Editing a minibinder against a bacterial GTP-binding protein

Our target was a GTP-binding protein from Pseudomonadota, or possibly one domain of it. The site ran across several strands and onto neighboring loops and helices, mixing hydrophobic side chains with lysines, arginines and exposed backbone.

Here is the target's sequence: MIVNKKVCIIGGFAVGKTSLVRRYVLSEFSPVYKATLGVNIYKYSDKITIQGKDEITVNQVIWDIEGSTTRHELLKNYIRGSAGALVVGDVSREDSIDDMIVHAELFNSICHARPMVFAFNKIDLLTAPFTYDDSLYQRFGGLALQTSAATGQAVPELFRALAMRIIELGA

We began with a minibinder of 63 residues, arranged in two helices: SSKVYEPFLAIVKGIEKLRTDKKLGLTKKQQKDLEKLFLKTVKFFTPLLEKFNEEEDEEIRRR

Here is the predicted structure of the unmutated complex.
């Protein structure tokens, strides 16, 4: 079975959203579609299995949204209709972590009851364990991963976790 | 689902090709009209994408 799912990637400035997408697609393809209005669109197929069902091919149509804070109406138009979102923050910048909650609230207001997965990105820059208040993310589904686009840590897991949540919600 | 996503992506790609083709010599007004066309394309396809997403979800539930 083949399904097509719109996913968006949101987060503050320079948190590594595009780097995560390119690492996941292995830079094998350039952005399939680059709109002049601050979004790049990628298509990537991955295979997932949910408990008690056959393998599903998920065609992810990935909306990598640029510079989100200066074009709020464009941001809303690009988010609308998403089956789920990745919310990205940079562990080396506390302001970007705070921004994750703001972006999650915006996504939830537009795409009610759609799943989100959080990425604490650039974990390779830390020398000590990254810690955060888990309770802040529970109202959004509570799934967060520590990732690095630079090393590849948890990058396939991030995108597959979102795809799994999207398919499980539909089931 | 490919019946909706493939035409959507083809239209968006065509708009981007026109926008970036320096040989066409498009005016600033024509460039602005292409931006409006992109946004209208997104708005037109969004409810269709949602509808087919719901139909795919129902098929998944049937197993």
């Amino acid at each position: 079975m083949i399904v097509n799912k719109k996913v968006c990637i949101i987060g503050g400035f320079a948190v590594g959203k595009t780097s995560l997408v390119r690492r996941y697609v292995l830079s094998e393809f350039s952005p399939v579609y680059k709109a002049t209005l601050g979004v790049n669109i990628y298509k990537y197929s991955d295979k997932i299995t949910i408990q008690g069902k056959d393998e599903i091919t998920v065609n992810q149509v990935i909306w990598d949204i640029e510079g989100s804070t200066t074009r709020h109406e464009l941001l809303k138009n690009y988010i609308r209709g998403s089956a789920g979102a990745l919310v990205v923050g940079d562990v080396s910048r506390e302001d970007s972590i705070d921004d994750m909650i703001v972006h999650a609230e915006l996504f939830n207001s537009i795409c009610h009851a759609r799943p989100m997965v959080f990425a604490f990105n650039k974990i390779d820059l830390l020398t000590a364990p990254f810690t955060y208040d888990d309770s802040l993310y529970q109202r959004f589904g509570g799934l967060a991963l520590q990732t690095s686009a630079a090393t590849g840590q948890a990058v396939p897991e991030l995108f597959r976790a979102l795809a799994m949540r999207i398919i499980e919600l539909g089931a | 689902s490919s019946k909706v996503y493939e035409p959507f992506l083809a239209i968006v790609k065509g708009i981007e090709k026109l926008r970036t083709d320096k040989k066409l010599g498009l005016t600033k007004k024509q460039q602005k009209d292409l931006e409006k066309l992109f946004l209208k394309t997104v708005k037109f396809f969004t409810p269709l994408l949602e509808k087919f997403n719901e139909e795919e979800d129902e098929e998944i539930r049937r197993r």

Every structure and outcome here was computed, and none was measured at the bench. In each round, a script chose edits and applied them to the best design so far.

Round 1 tried Glu6→Arg in the binder's first helix, where the glutamate had no steady contact with the target. If this edit was introduced, binding was predicted to stay about the same. The arginine found no lasting partner either, which probably explains why reversing the charge mattered so little. Glu6 stayed.

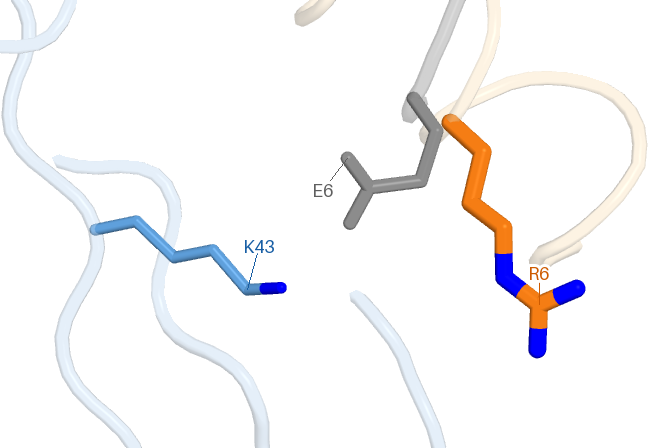
Glu6→Arg near the target's Lys43, with the old side chain in gray, the new one in orange and target residues in blue. Each close-up shows one of several predicted models, with close polar atoms joined by dashes; the discussion ignores those that don't recur across predictions.

Round 2 combined Glu16→Phe/Phe38→Pro/Glu56→Ile. Glu16 had rested on the target's Lys34, and Phe38 on its Ala35, Val39 and Tyr78. Glu56 had touched target Val3 and hydrogen-bonded to the backbone of Asn4. Once these edits were made, the binder was predicted to hold far more loosely, and they were dropped. The variant could not be placed reliably. Proline may have disrupted the second helix while removing an aromatic contact, but no single edit could be blamed.

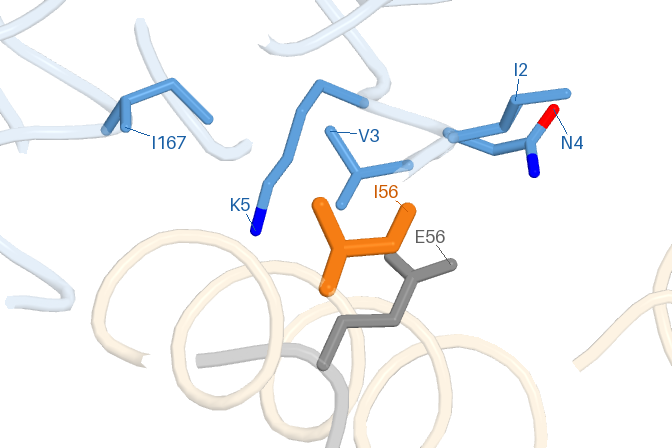
Glu56→Ile laid onto the earlier design's pose, near target Val3, Asn4 and Lys5.

Round 3 made Glu59→Ile, where the glutamate lay against the target's Met1. The prediction put this binder on par with the best design so far, and it was not kept. Isoleucine leaned on the same methionine, so a more hydrophobic side chain apparently added little.

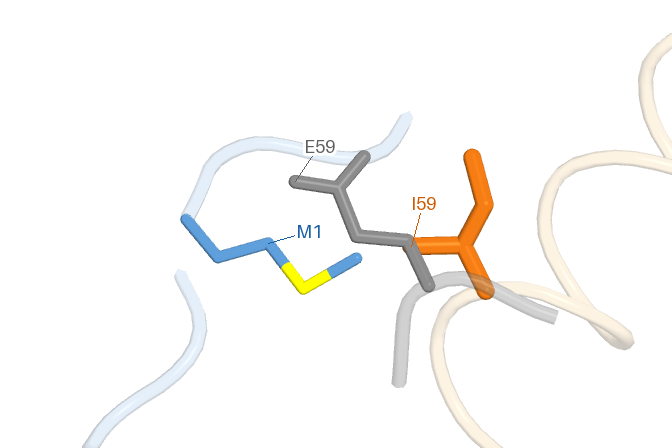
Glu59→Ile beside the target's Met1.

Round 4 tried Ser1→Thr at the binder's tip, where serine touched and hydrogen-bonded to target Asn4. Predicted affinity was maintained. Threonine also carries a hydroxyl and preserved both interactions, a likely reason for the tie despite some shifting contacts elsewhere. Ser1 remained.

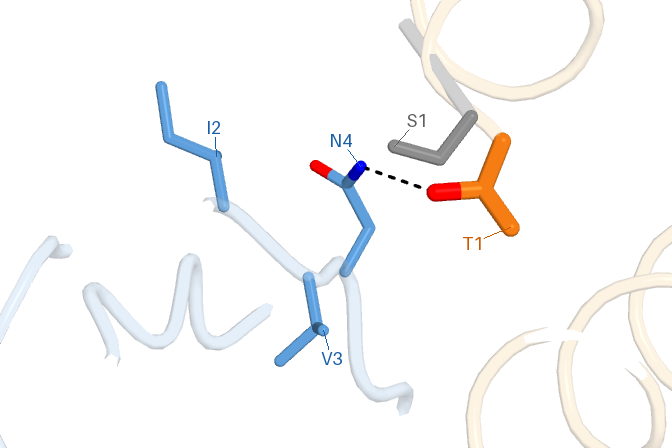
Ser1→Thr with target Ile2, Val3 and Asn4.

Round 5 made Phe38→Tyr, adding a hydroxyl to the ring that sat among the target's Ala35, Val39 and Tyr78. The variant's computed affinity sank below that of the best design so far, and Phe38 stayed. Tyrosine still met Ala35 and Tyr78 but traded Val39 for the target's Leu37, and contacts along the binder's first helix shifted. A hydroxyl is costly to bury without a partner, so this largely hydrophobic patch probably suited the plain ring better.

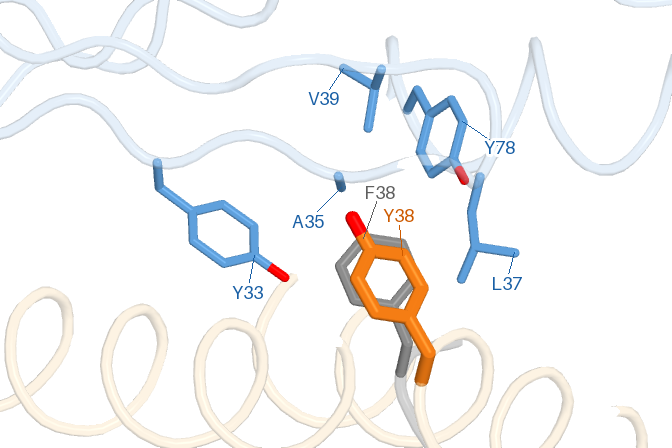
Phe38→Tyr among target Tyr33, Ala35, Leu37, Val39 and Tyr78.

Round 6 tried Leu49→Phe in the second helix, where leucine made no consistent contact. As far as predicted binding went, the edit was beneficial, and it was carried forward. Phenylalanine reached the target's Lys6, whose side chain the binder's Tyr5 also came to rest against, although binder Asn53 lost its hydrogen bond to target Lys5. Lysine has a long hydrocarbon stem, and the larger ring plausibly covered surface that leucine could not reach.

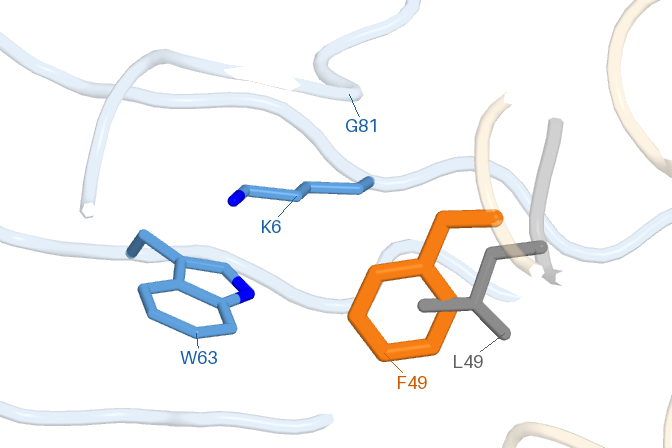
Leu49→Phe with target Lys6, Trp63 and Gly81.

Round 7 made Arg19→Lys in the first helix, where arginine leaned on target Thr36. If lysine took its place, binding was expected to change little. It formed a hydrogen bond to the backbone of target Lys34, seemingly an even exchange for the old contact, and the edit was set aside.

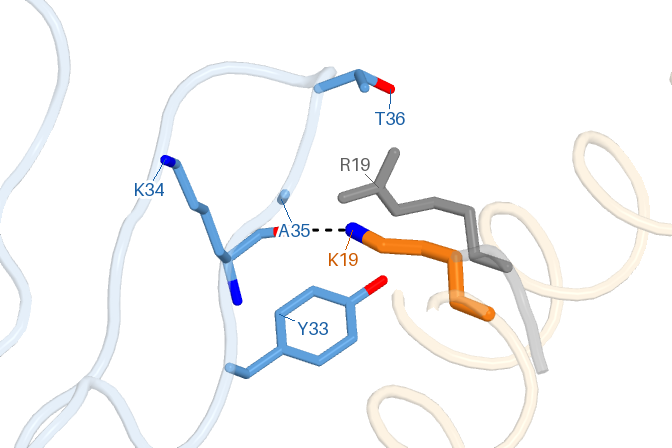
Arg19→Lys beside the target stretch from Tyr33 to Thr36.

Round 8 tried Glu54→Lys, where the glutamate only grazed the target's Arg114. With this edit in place, the modelled binder held on as before. Lysine made no steady contact, suggesting that the position was too peripheral for its charge to count. Glu54 was retained.

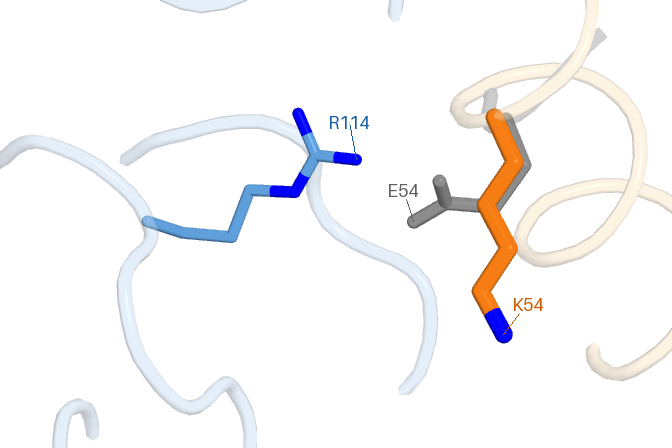
Glu54→Lys near the target's Arg114.

Round 9 made Arg61→Lys. The arginine had lain against target Gly170 and Ala171, with a hydrogen bond to the glycine's backbone. The binder came out likely on par with the best design so far in predicted binding. Lysine lost the bond and merely brushed both residues, so that bond appeared dispensable. The edit was not kept.

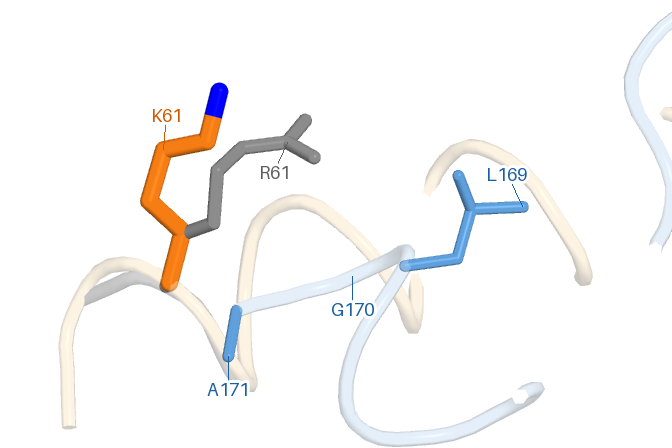
Arg61→Lys with target Leu169, Gly170 and Ala171.

Round 10 tried Arg19→Gln, returning to the arginine that rested on target Thr36. Predicted affinity improved, and Gln19 joined Phe49 in the best design so far. Glutamine hydrogen-bonded to the target's Tyr33. The binder's Glu16 and Phe38 also gained contact with that tyrosine, while Leu9 and Lys13 left it. Since lysine had brought no gain here, the benefit may have come from a neutral amide engaging Tyr33, or from removing a positive charge near target Lys34.

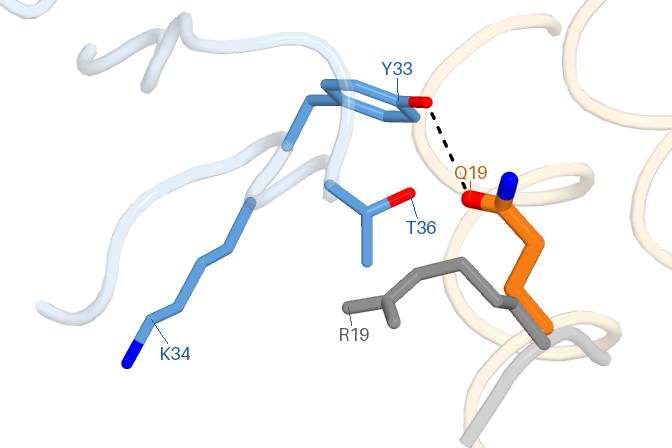
Arg19→Gln with target Tyr33, Lys34 and Thr36.

Round 11 made Lys13→Glu, where the lysine was just skimming target Val32. The variant's predicted affinity stayed level with the best design so far. Glutamate settled more fully against the valine, but a carboxylate presumably had little to offer a hydrocarbon side chain. Lys13 stayed.

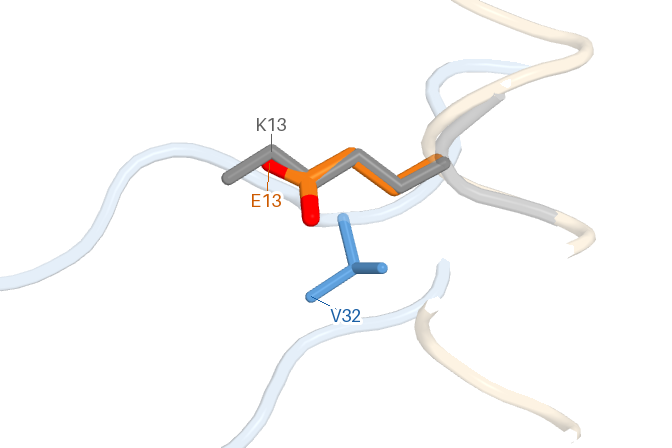
Lys13→Glu beside the target's Val32.

Round 12 tried Thr46→Asn in the second helix, where threonine sat against target Arg80. For modelled binding, the edit was neutral, and it was not adopted in this round. Asparagine kept that contact and added a hydrogen bond to the backbone of target Asn77. Such a bond replaces bonds to water, which may explain the lack of a net gain.

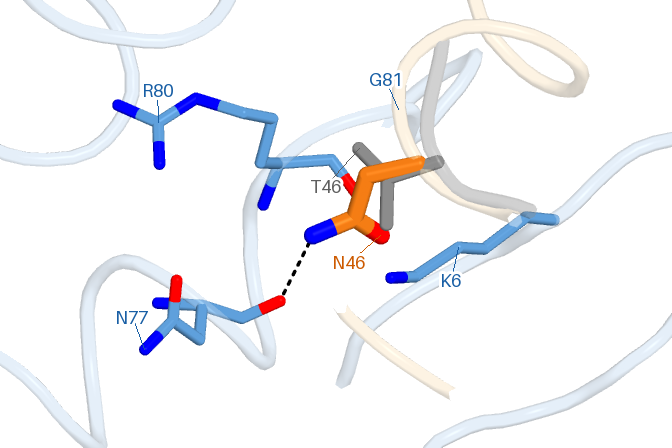
Thr46→Asn with target Lys6, Asn77, Arg80 and Gly81.

Round 13 combined Glu16→Leu/Lys43→Leu/Asp57→Trp. Glu16 had touched the target's Tyr33, Lys43 had grazed its Asn77, and Asp57 had formed salt bridges with its Lys5 and Arg114. If these edits were introduced, binding was predicted to weaken greatly, so they were discarded. No dependable bound arrangement emerged. Putting a bulky ring where an acid had paired with two positive residues was a plausible cause, though the edits were not tested separately.

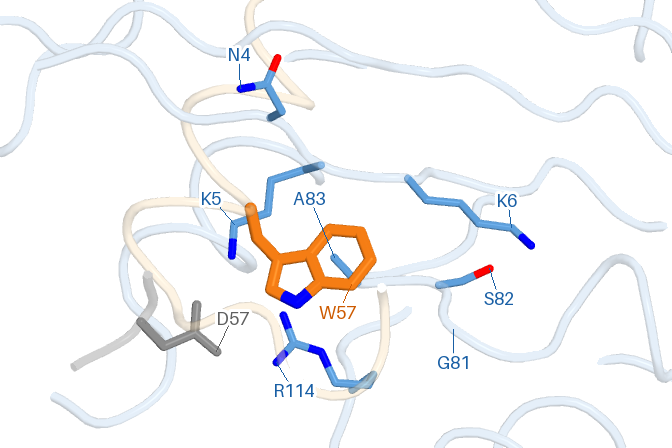
Asp57→Trp laid onto the earlier design's pose, near target Lys5, Ala83 and Arg114.

Round 14 combined Glu16→Gln/Thr46→Asn/Phe52→Asn. Glu16 had rested on target Tyr33 and Thr46 on target Arg80, while Phe52 had no steady partner. Once these edits were made, the binder was predicted to bind more tightly, and all three were carried forward.

Gln16 touched the target's Tyr33 and Lys34 and hydrogen-bonded to the backbone of Lys34. Asn46 again bonded to the backbone of target Asn77, and Asn52 to that of target Asn4. Amide side chains can both donate and accept hydrogen bonds, which suits them to exposed backbone. Because Thr46→Asn alone had been neutral, the gain probably involved one or both of the other edits, but their shares remained unknown.

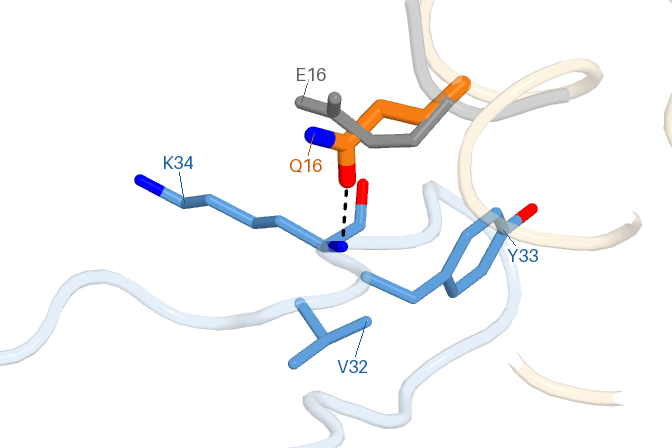
Glu16→Gln with target Val32, Tyr33 and Lys34.

Round 15 combined Tyr5→Trp/Leu39→Trp/Arg63→Tyr. Tyr5 had contacted the target's Asn4, Lys6 and Val61 and bonded to the Lys6 backbone. Leu39 had met target Leu37, Leu74 and Tyr78, and Arg63 had touched target Met1. The prediction was roughly a tie with the best design so far, which stayed unchanged.

Trp5 reached target Trp63 but lost the backbone bond. Trp39 kept Leu74 and exchanged its other partners for target Asn77. Tyr63 spread onto the target's Lys53, Asp54 and Ile56 and bonded to the backbone of its Met1 and Glu55. Gains and losses may have cancelled, especially as the bond from binder Gln19 to target Tyr33 also disappeared.

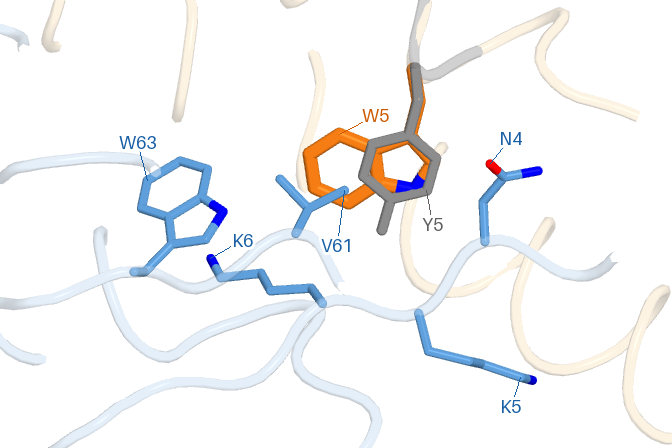
Tyr5→Trp with target Asn4, Lys6, Val61 and Trp63.

Round 16 tried Asn46→Ala, where asparagine touched target Arg80 and bonded to the backbone of Asn77. Computed affinity held about steady. Alanine kept the Arg80 contact without the bond, suggesting, as round 12 had, that this bond contributed little. Asn46 stayed in place.

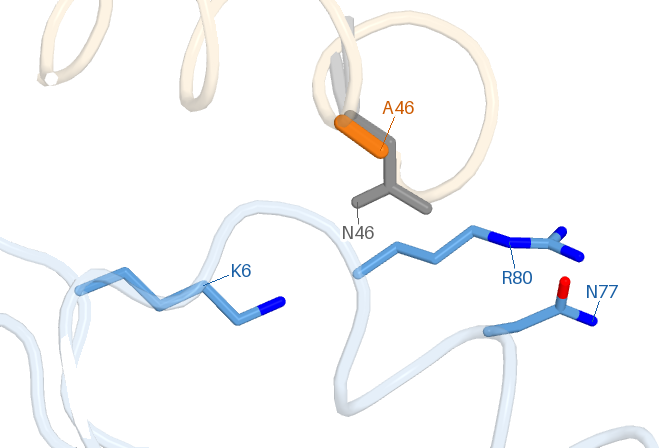
Asn46→Ala with target Lys6, Asn77 and Arg80.

Round 17 made Tyr5→His, replacing the ring that lay on target Asn4, Lys6 and Val61 and bonded to the Lys6 backbone. The variant's affinity was expected to stay level with the best design so far, and it was not kept. Histidine touched the same residues without the bond, so the tyrosine's hydroxyl was probably not essential.

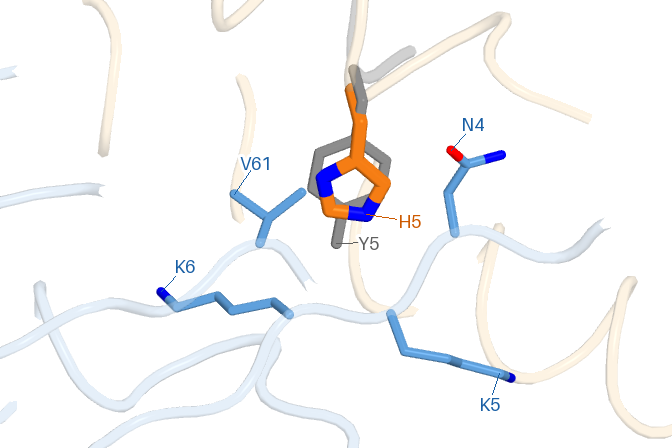
Tyr5→His with target Asn4, Lys5, Lys6 and Val61.

The best design overall came from round 14 and carried Glu16→Gln/Arg19→Gln/Thr46→Asn/Leu49→Phe/Phe52→Asn. It was predicted to bind far better than the starting design, and its interface was modelled with confidence.

Here is its sequence: SSKVYEPFLAIVKGIQKLQTDKKLGLTKKQQKDLEKLFLKTVKFFNPLFEKNNEEEDEEIRRR

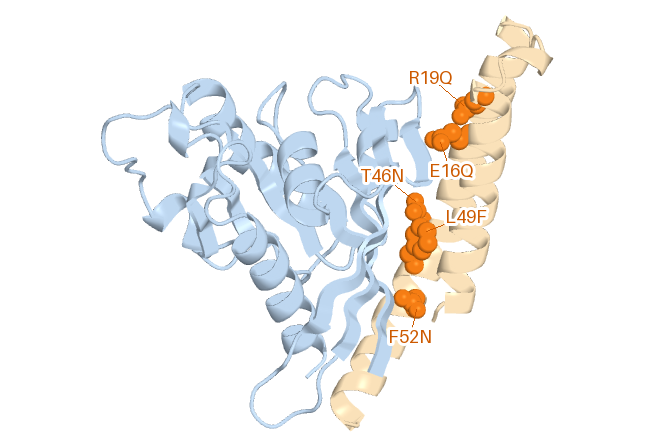
The whole final complex, with the target in pale blue, the binder in pale orange and side chains that differ from the start as orange spheres.

So what did this target want from a binder? The predictions favored a hydrophobic center, with the binder's Phe8 and Val42 on target Trp63, and Leu39 on target Leu37, Leu74 and Tyr78. Single edits supported two phenylalanines: position 38 preferred one to tyrosine near target Val39 and Tyr78, and position 49 preferred one to leucine beside target Lys6. Position 5 accepted tyrosine or histidine.

Around that center, the predictions favored neutral amides, most clearly Gln19 facing target Tyr33. Gln16 and Asn52, both bonded to target backbone, were supported only as part of a group. The binder's acidic Glu56 and Asp57 paired with target Lys5, and Asp57 also with target Arg114, so both looked worth preserving, although neither was changed alone.

The predictions argued against a hydroxyl on the ring at position 38, and against the combinations that swapped those acids and Glu16 for hydrophobic residues, one of which also put proline in a helix. They gave little reward for peripheral charge reversals, for simply adding bulk, or for an extra hydrogen bond at position 46.